An isoleucine lay amid a strip of greasy helical side chains, bordered by charged residues, on the target, an ankyrin repeat domain-containing protein from Burkholderia contaminans. An 84-residue minibinder laid its first helix along that strip.

Target sequence: MNDNQTELNLNLLKAAEDGDVEAVKKSISEGADVRVANDIALRMASLHGNFQACDHLVYLGCDPQVVVDDKNIKEENKQWAVDFVNKRNFANKLTNDLAEPSSKAERLLSTINEDAEAPVKQSRSTRQKI

Starting design: QIKIDLKGLSKKEKKLLSTELLEMIYEFAIYKRDYKESGKFNEKAFEKLMKKAEKKYKKIKKNNKKVADAFRDYMIKLFKKFLQ

Predicted structure:
Amino acid sequence: MNDNQTELNLNLLKAAEDGDVEAVKKSISEGADVRVANDIALRMASLHGNFQACDHLVYLGCDPQVVVDDKNIKEENKQWAVDFVNKRNFANKLTNDLAEPSSKAERLLSTINEDAEAPVKQSRSTRQKI
Amino acid sequence: QIKIDLKGLSKKEKKLLSTELLEMIYEFAIYKRDYKESGKFNEKAFEKLMKKAEKKYKKIKKNNKKVADAFRDYMIKLFKKFLQ
Repeated sequence: MNDNQTELNLNLLKAAEDGDVEAVKKSISEGADVRVANDIALRMASLHGNFQACDHLVYLGCDPQVVVDDKNIKEENKQWAVDFVNKRNFANKLTNDLAEPSSKAERLLSTINEDAEAPVKQSRSTRQKI
Repeated sequence: QIKIDLKGLSKKEKKLLSTELLEMIYEFAIYKRDYKESGKFNEKAFEKLMKKAEKKYKKIKKNNKKVADAFRDYMIKLFKKFLQ
């Protein structure tokens, strides 16, 4: 990381406060830490309802859970994050059900059809001999 | 716009300064939002914000006077600019 990261992180936070997505991109491309101080840029953008900046910060790796957990952000400005986390949790549960053979997984397979023969990366064991 | 003098700070010290300043700027943004919505200068809330900054300054100063001084100088400029 470059030695002026303190100034770049301050610039990132100001850009998030202003909702200036291009300045967000610029500060990060120059070396700002997108995750600094518990994703403070995402929390700042959400605090001000700058949802385009929120979307970009999440794309860059910030976690919407920090917005859900921030008591200072008004409900109207955090609903996007609540929805995001709920959708993510549901998707994770569905993926786990599909990975384990069960009657639920079998029913879902009959309707979804996902033919991912994942590039094998191993697991164990008896499978290797076959 | 507020310039910060990082001369003589180690990497670890710069990281500490960054985190403490970012947290205070976020607290200040909450205050500014409430000020904008009410249309009134809330003296009590501003004093509470200044006390939070003072508490951070004293905590940092215990172990790192250089970082504490840089933090204080930045916060003074930030608050002064708002009060003009």

Every structure and binding effect here was computed, not measured. A script chose the edits, each time altering the best design so far, the parent sequence. Edited residues are always the binder's.

## Variant 1

I4→V shortened a loop residue lying against target E7, and S18→T replaced a first-helix serine that touched target T6 and hydrogen-bonded to N9. The predicted hold was tighter, and both edits were kept. V4 now met target L10, while T18 hydrogen-bonded to target T6, which lost its bond to the backbone of binder K14. Either new contact could have contributed.

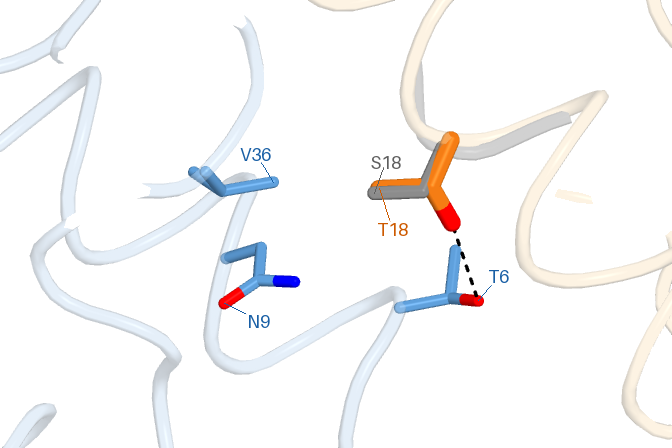
S18→T near target T6, N9 and V36, with the old side chain gray, the new one orange and target residues blue. The close-ups each come from a single predicted structure, whose polar contacts are dashed; the text follows the consensus of the predictions, so the two can differ.

## Variant 2

T19→I and I30→V altered the first helix, where T19 grazed target A37 and I30 rested on target L47 and N72. The binder was predicted to be more potent and became the parent sequence. Both new residues kept the same partners, so the contacts did not explain the gain.

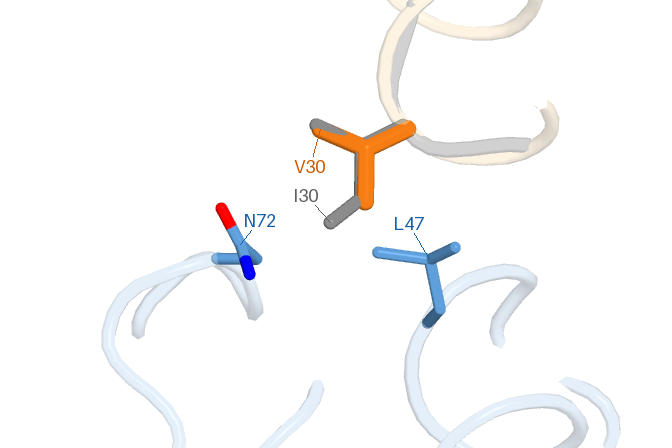
I30→V beside target L47 and N72.

## Variant 3

L22→N replaced a first-helix leucine nestled among target N9, L10, L13, V36, A37 and I40, while A29→S changed an alanine touching target M44. Together they greatly hindered predicted binding and were dropped. S29 gained hydrogen bonds to target E17 and H48, but N22 reached only L13 and I40. Those bonds probably could not compensate for a short, polar amide in a largely hydrophobic pocket.

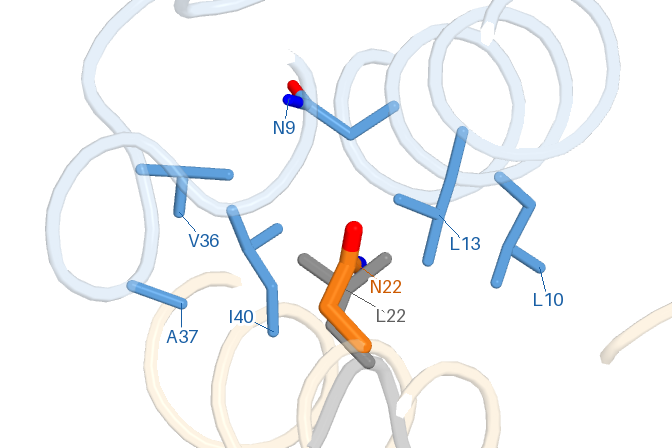
L22→N among target N9, L10, L13, V36, A37 and I40.

## Variant 4

K15→E, Y57→A and I76→T fell in the first, second and third helices, at positions without lasting target contact. The modelled variant bound more tightly, and all three were carried forward. E15 lay against target M1 and hydrogen-bonded to its backbone. That may have helped, although indirect effects of A57 and T76 could not be excluded.

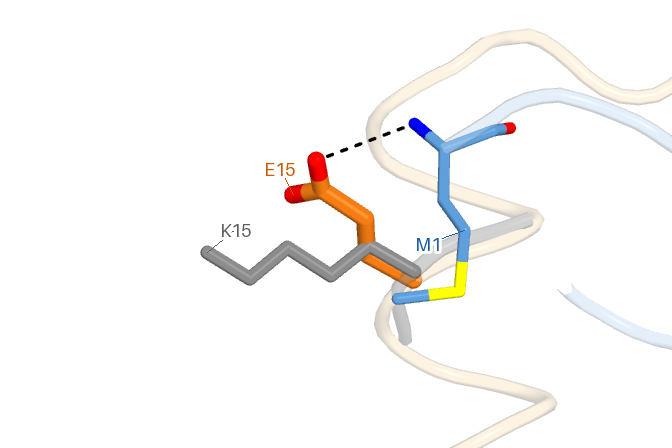
K15→E beside target M1.

## Variant 5

K3→E changed a loop residue that brushed target E7, L22→F enlarged the pocket leucine, and Y74→F removed a hydroxyl from a third-helix residue grazing target L10. The computed hold was far looser, so the parent sequence stood. E3 made no stable contact, F74 settled against target L10, and F22 retained all of leucine's partners. The ring may have crowded the pocket, but the contacts alone did not account for the loss.

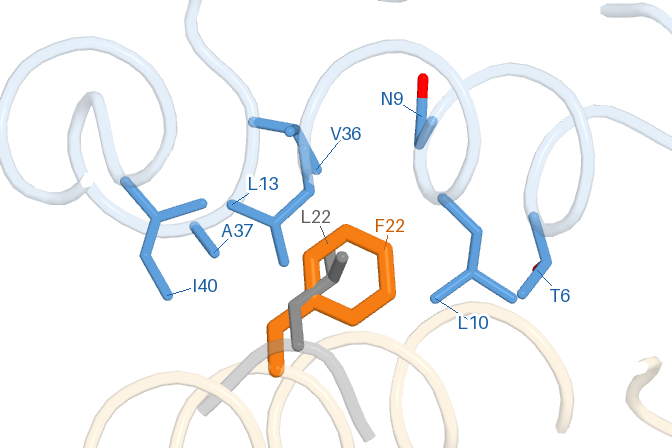
L22→F among target N9, L10, L13, V36, A37 and I40.

## Variant 6

L6→E replaced a loop leucine lying on target D3 and T6, and K11→V a first-helix lysine that touched target M1 and shared a backbone hydrogen bond with it. Predicted potency fell, and neither edit was kept. E6 hydrogen-bonded to target T6 but left D3, V11 lost target M1, and binder K14 lost its salt bridge to D3. A carboxylate may have been unwelcome so near that aspartate.

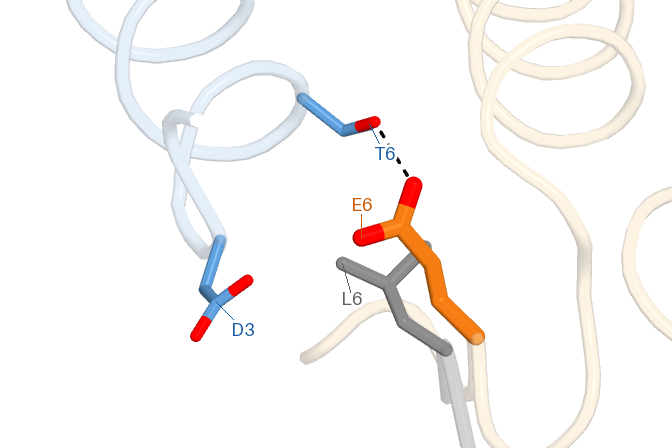
L6→E beside target D3 and T6.

## Variant 7

V4→S and L6→Y altered the same loop, where V4 touched target E7 and L10, its backbone bonding to E7, and L6 covered target D3 and T6. The pair severely hindered modelled binding and was discarded. S4 made no lasting contact, and Y6 kept only target T6. Serine probably offered too little nonpolar surface, and tyrosine may have been too bulky.

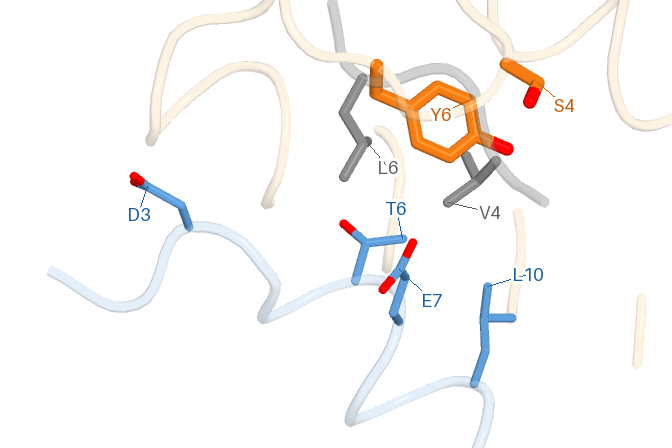
L6→Y and V4→S near target D3, T6, E7 and L10.

## Variant 8

D5→N neutralized a loop charge and Y31→F removed a first-helix hydroxyl, neither at a position steadily touching the target. This variant was predicted to bind more tightly and became the parent sequence. The new residues also stayed off the interface, leaving the gain unexplained.

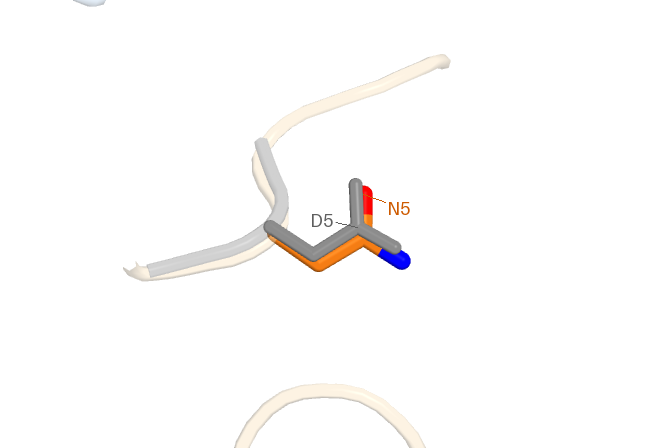
D5→N, with no target residue close enough to draw.

## Variant 9

E23→D shortened a first-helix glutamate that skimmed target I40. Y26→L replaced a nearby tyrosine that lay across target I40, R43, M44, L47 and D70 and hydrogen-bonded to D70. The predicted hold was much looser, and the edits were dropped. The binder could not be placed reliably, so no new contacts could be read. Losing the broad ring and its hydroxyl seemed the likelier cause.

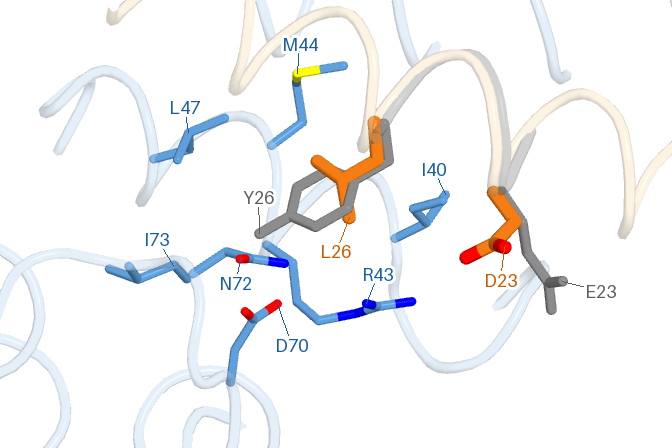
Y26→L and E23→D near target I40, R43, M44, L47 and D70.

## Variant 10

K14→Q, I19→Q and Y26→N put three amides on the first helix. K14 had touched target N2 and paired with D3, I19 had rested on target A37, and Y26 had spanned the patch between target I40 and D70. Computed potency fell far below that of the parent sequence, which was retained. Again no trustworthy binding geometry emerged. The tyrosine was the common suspect, though it was never edited alone.

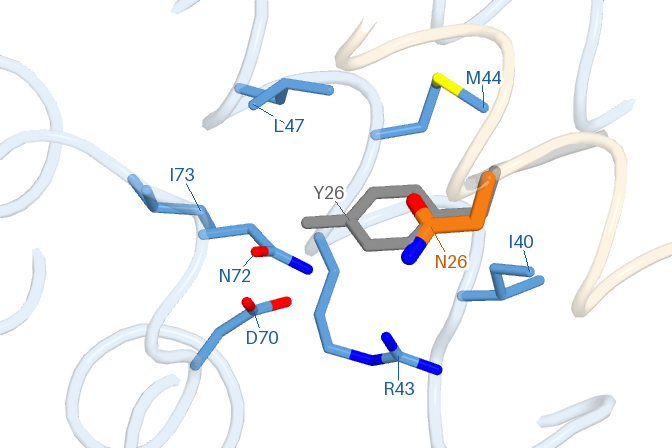
Y26→N near target I40, R43, M44, L47 and D70.

## Variant 11

N42→D, in a loop, and M50→K, in the second helix, added charges at positions without stable target contact. They helped predicted binding and were carried forward. Neither new residue engaged the target, so any benefit was presumably indirect.

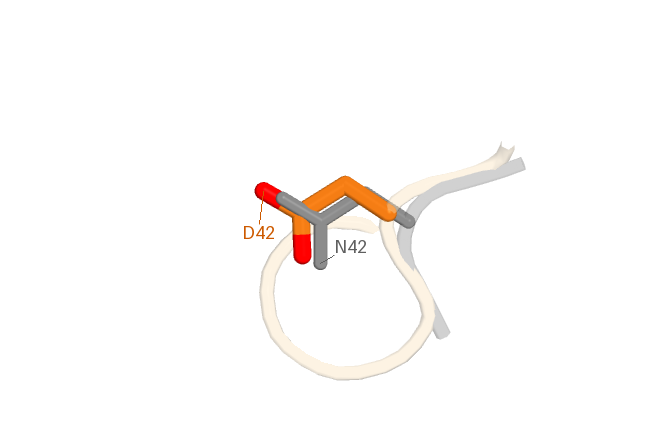
N42→D, with no target residue near enough to show.

## Variant 12

K14→A removed a lysine that touched target M1 and N2 and formed a salt bridge with D3. E15→A trimmed a glutamate that by now had no persistent contact. The variant was predicted to bind much like the parent sequence, which stayed. A14 merely grazed target T6, A15 remained free, and binder V4 picked up T6. The salt bridge thus appeared dispensable, as exposed ion pairs often are.

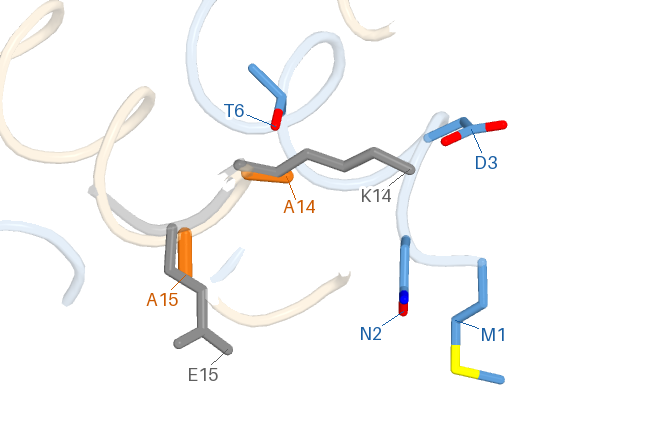
K14→A and E15→A near target M1, N2, D3 and T6.

## Variant 13

L6→I reshaped the leucine on target D3 and T6, and E15→L replaced the unengaged glutamate. The modelled hold was neither clearly tighter nor looser, and the edits were not adopted. I6 kept only target T6, which binder V4 now also touched, and L15 found no partner. A similarly sized aliphatic residue apparently sufficed at position 6.

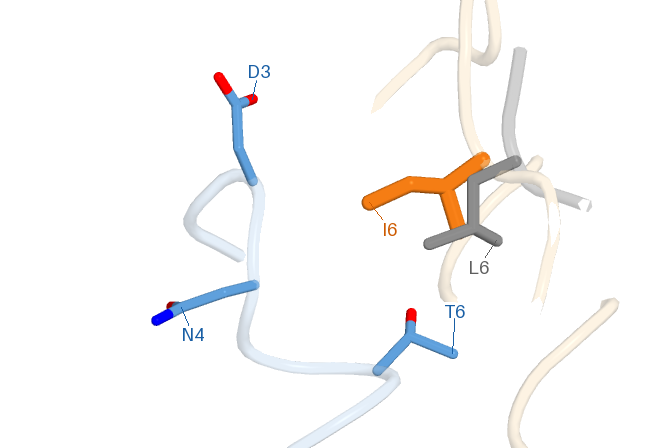
L6→I beside target D3, N4 and T6.

## Variant 14

K14→P replaced the lysine beside target M1, N2 and D3, while L22→Q replaced the pocket leucine. The binder was predicted to be far less potent and was set aside. P14 only brushed target T6. Q22 hydrogen-bonded to the backbone of target N9 but lost L10, V36 and A37. Burying an amide was probably costly, and proline may also have disturbed the helix.

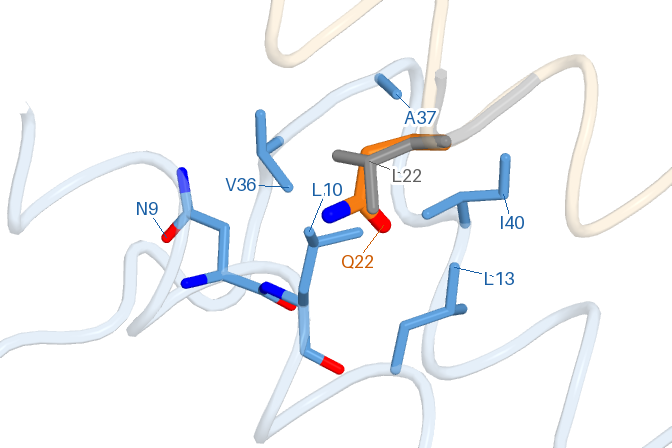
L22→Q among target N9, L10, L13, V36, A37 and I40.

## Variant 15

L6→F enlarged the leucine on target D3 and T6, and L22→V shortened the one in the pocket. The pair hindered computed binding and was not kept. F6 lay on target N4, T6 and E7, binder V4 lost target L10, and V22 reached only target L13 and I40. Valine, though hydrophobic, was probably too short to fill the pocket.

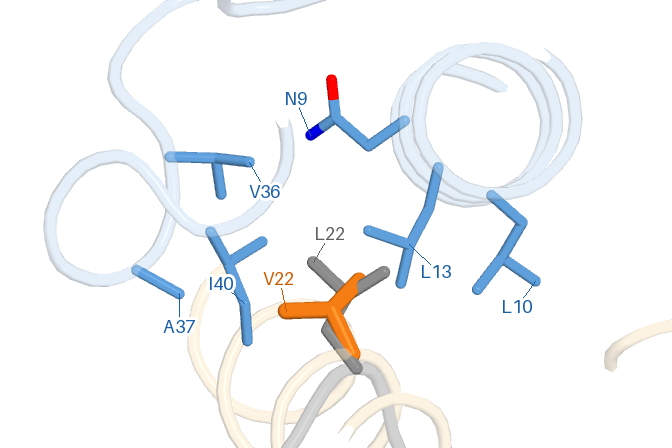
L22→V among target N9, L10, L13, V36, A37 and I40.

## Variant 16

Q1→S shortened the terminal glutamine, which hydrogen-bonded to target N11, and K50→Q neutralized a lysine off the interface. Predicted binding roughly matched that of the parent sequence, which remained. Neither new residue held a contact, suggesting that the terminal hydrogen bond mattered little.

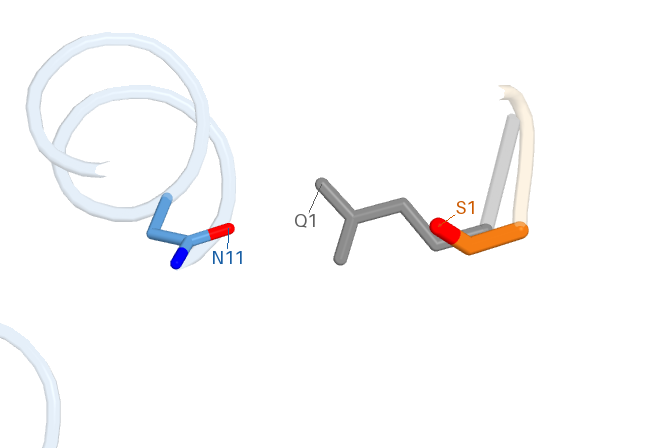
Q1→S beside target N11.

## The final design

Variant 11 was the best overall, with a confidently modelled interface and far better predicted binding than the start. It carried I4→V, D5→N, K15→E, S18→T, T19→I, I30→V, Y31→F, N42→D, M50→K, Y57→A and I76→T.

Final sequence: QIKVNLKGLSKKEKELLTIELLEMIYEFAVFKRDYKESGKFDEKAFEKLKKKAEKKAKKIKKNNKKVADAFRDYMTKLFKKFLQ

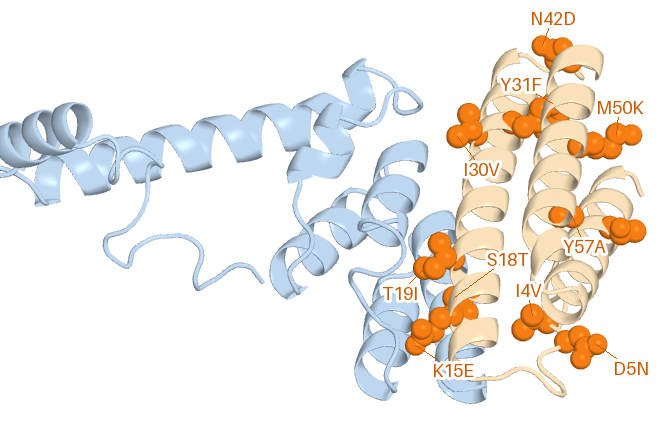
The final complex, with the target pale blue, the binder pale orange and side chains that differ from the start as orange spheres.

## What the target wanted

Because edits always came in groups, individual roles remained inferences. The predictions favored two anchors on the binder's first helix: leucine at 22, filling the pocket of target N9, L10, L13, V36, A37 and I40, and tyrosine at 26, covering target I40, R43, M44 and L47 while bonding to D70. Around them, they favored aliphatic residues at 4, 6, 19 and 30, and threonine at 18. Binder I25, K32, R33 and E37 kept their contacts but were never tested, whereas the polar contacts of Q1 and K14 seemed optional.

The predictions argued against polar, smaller or aromatic replacements at 22, loss of the tyrosine at 26, acidic or aromatic residues at 6 and, less certainly, serine at 4 or proline within the binding helix.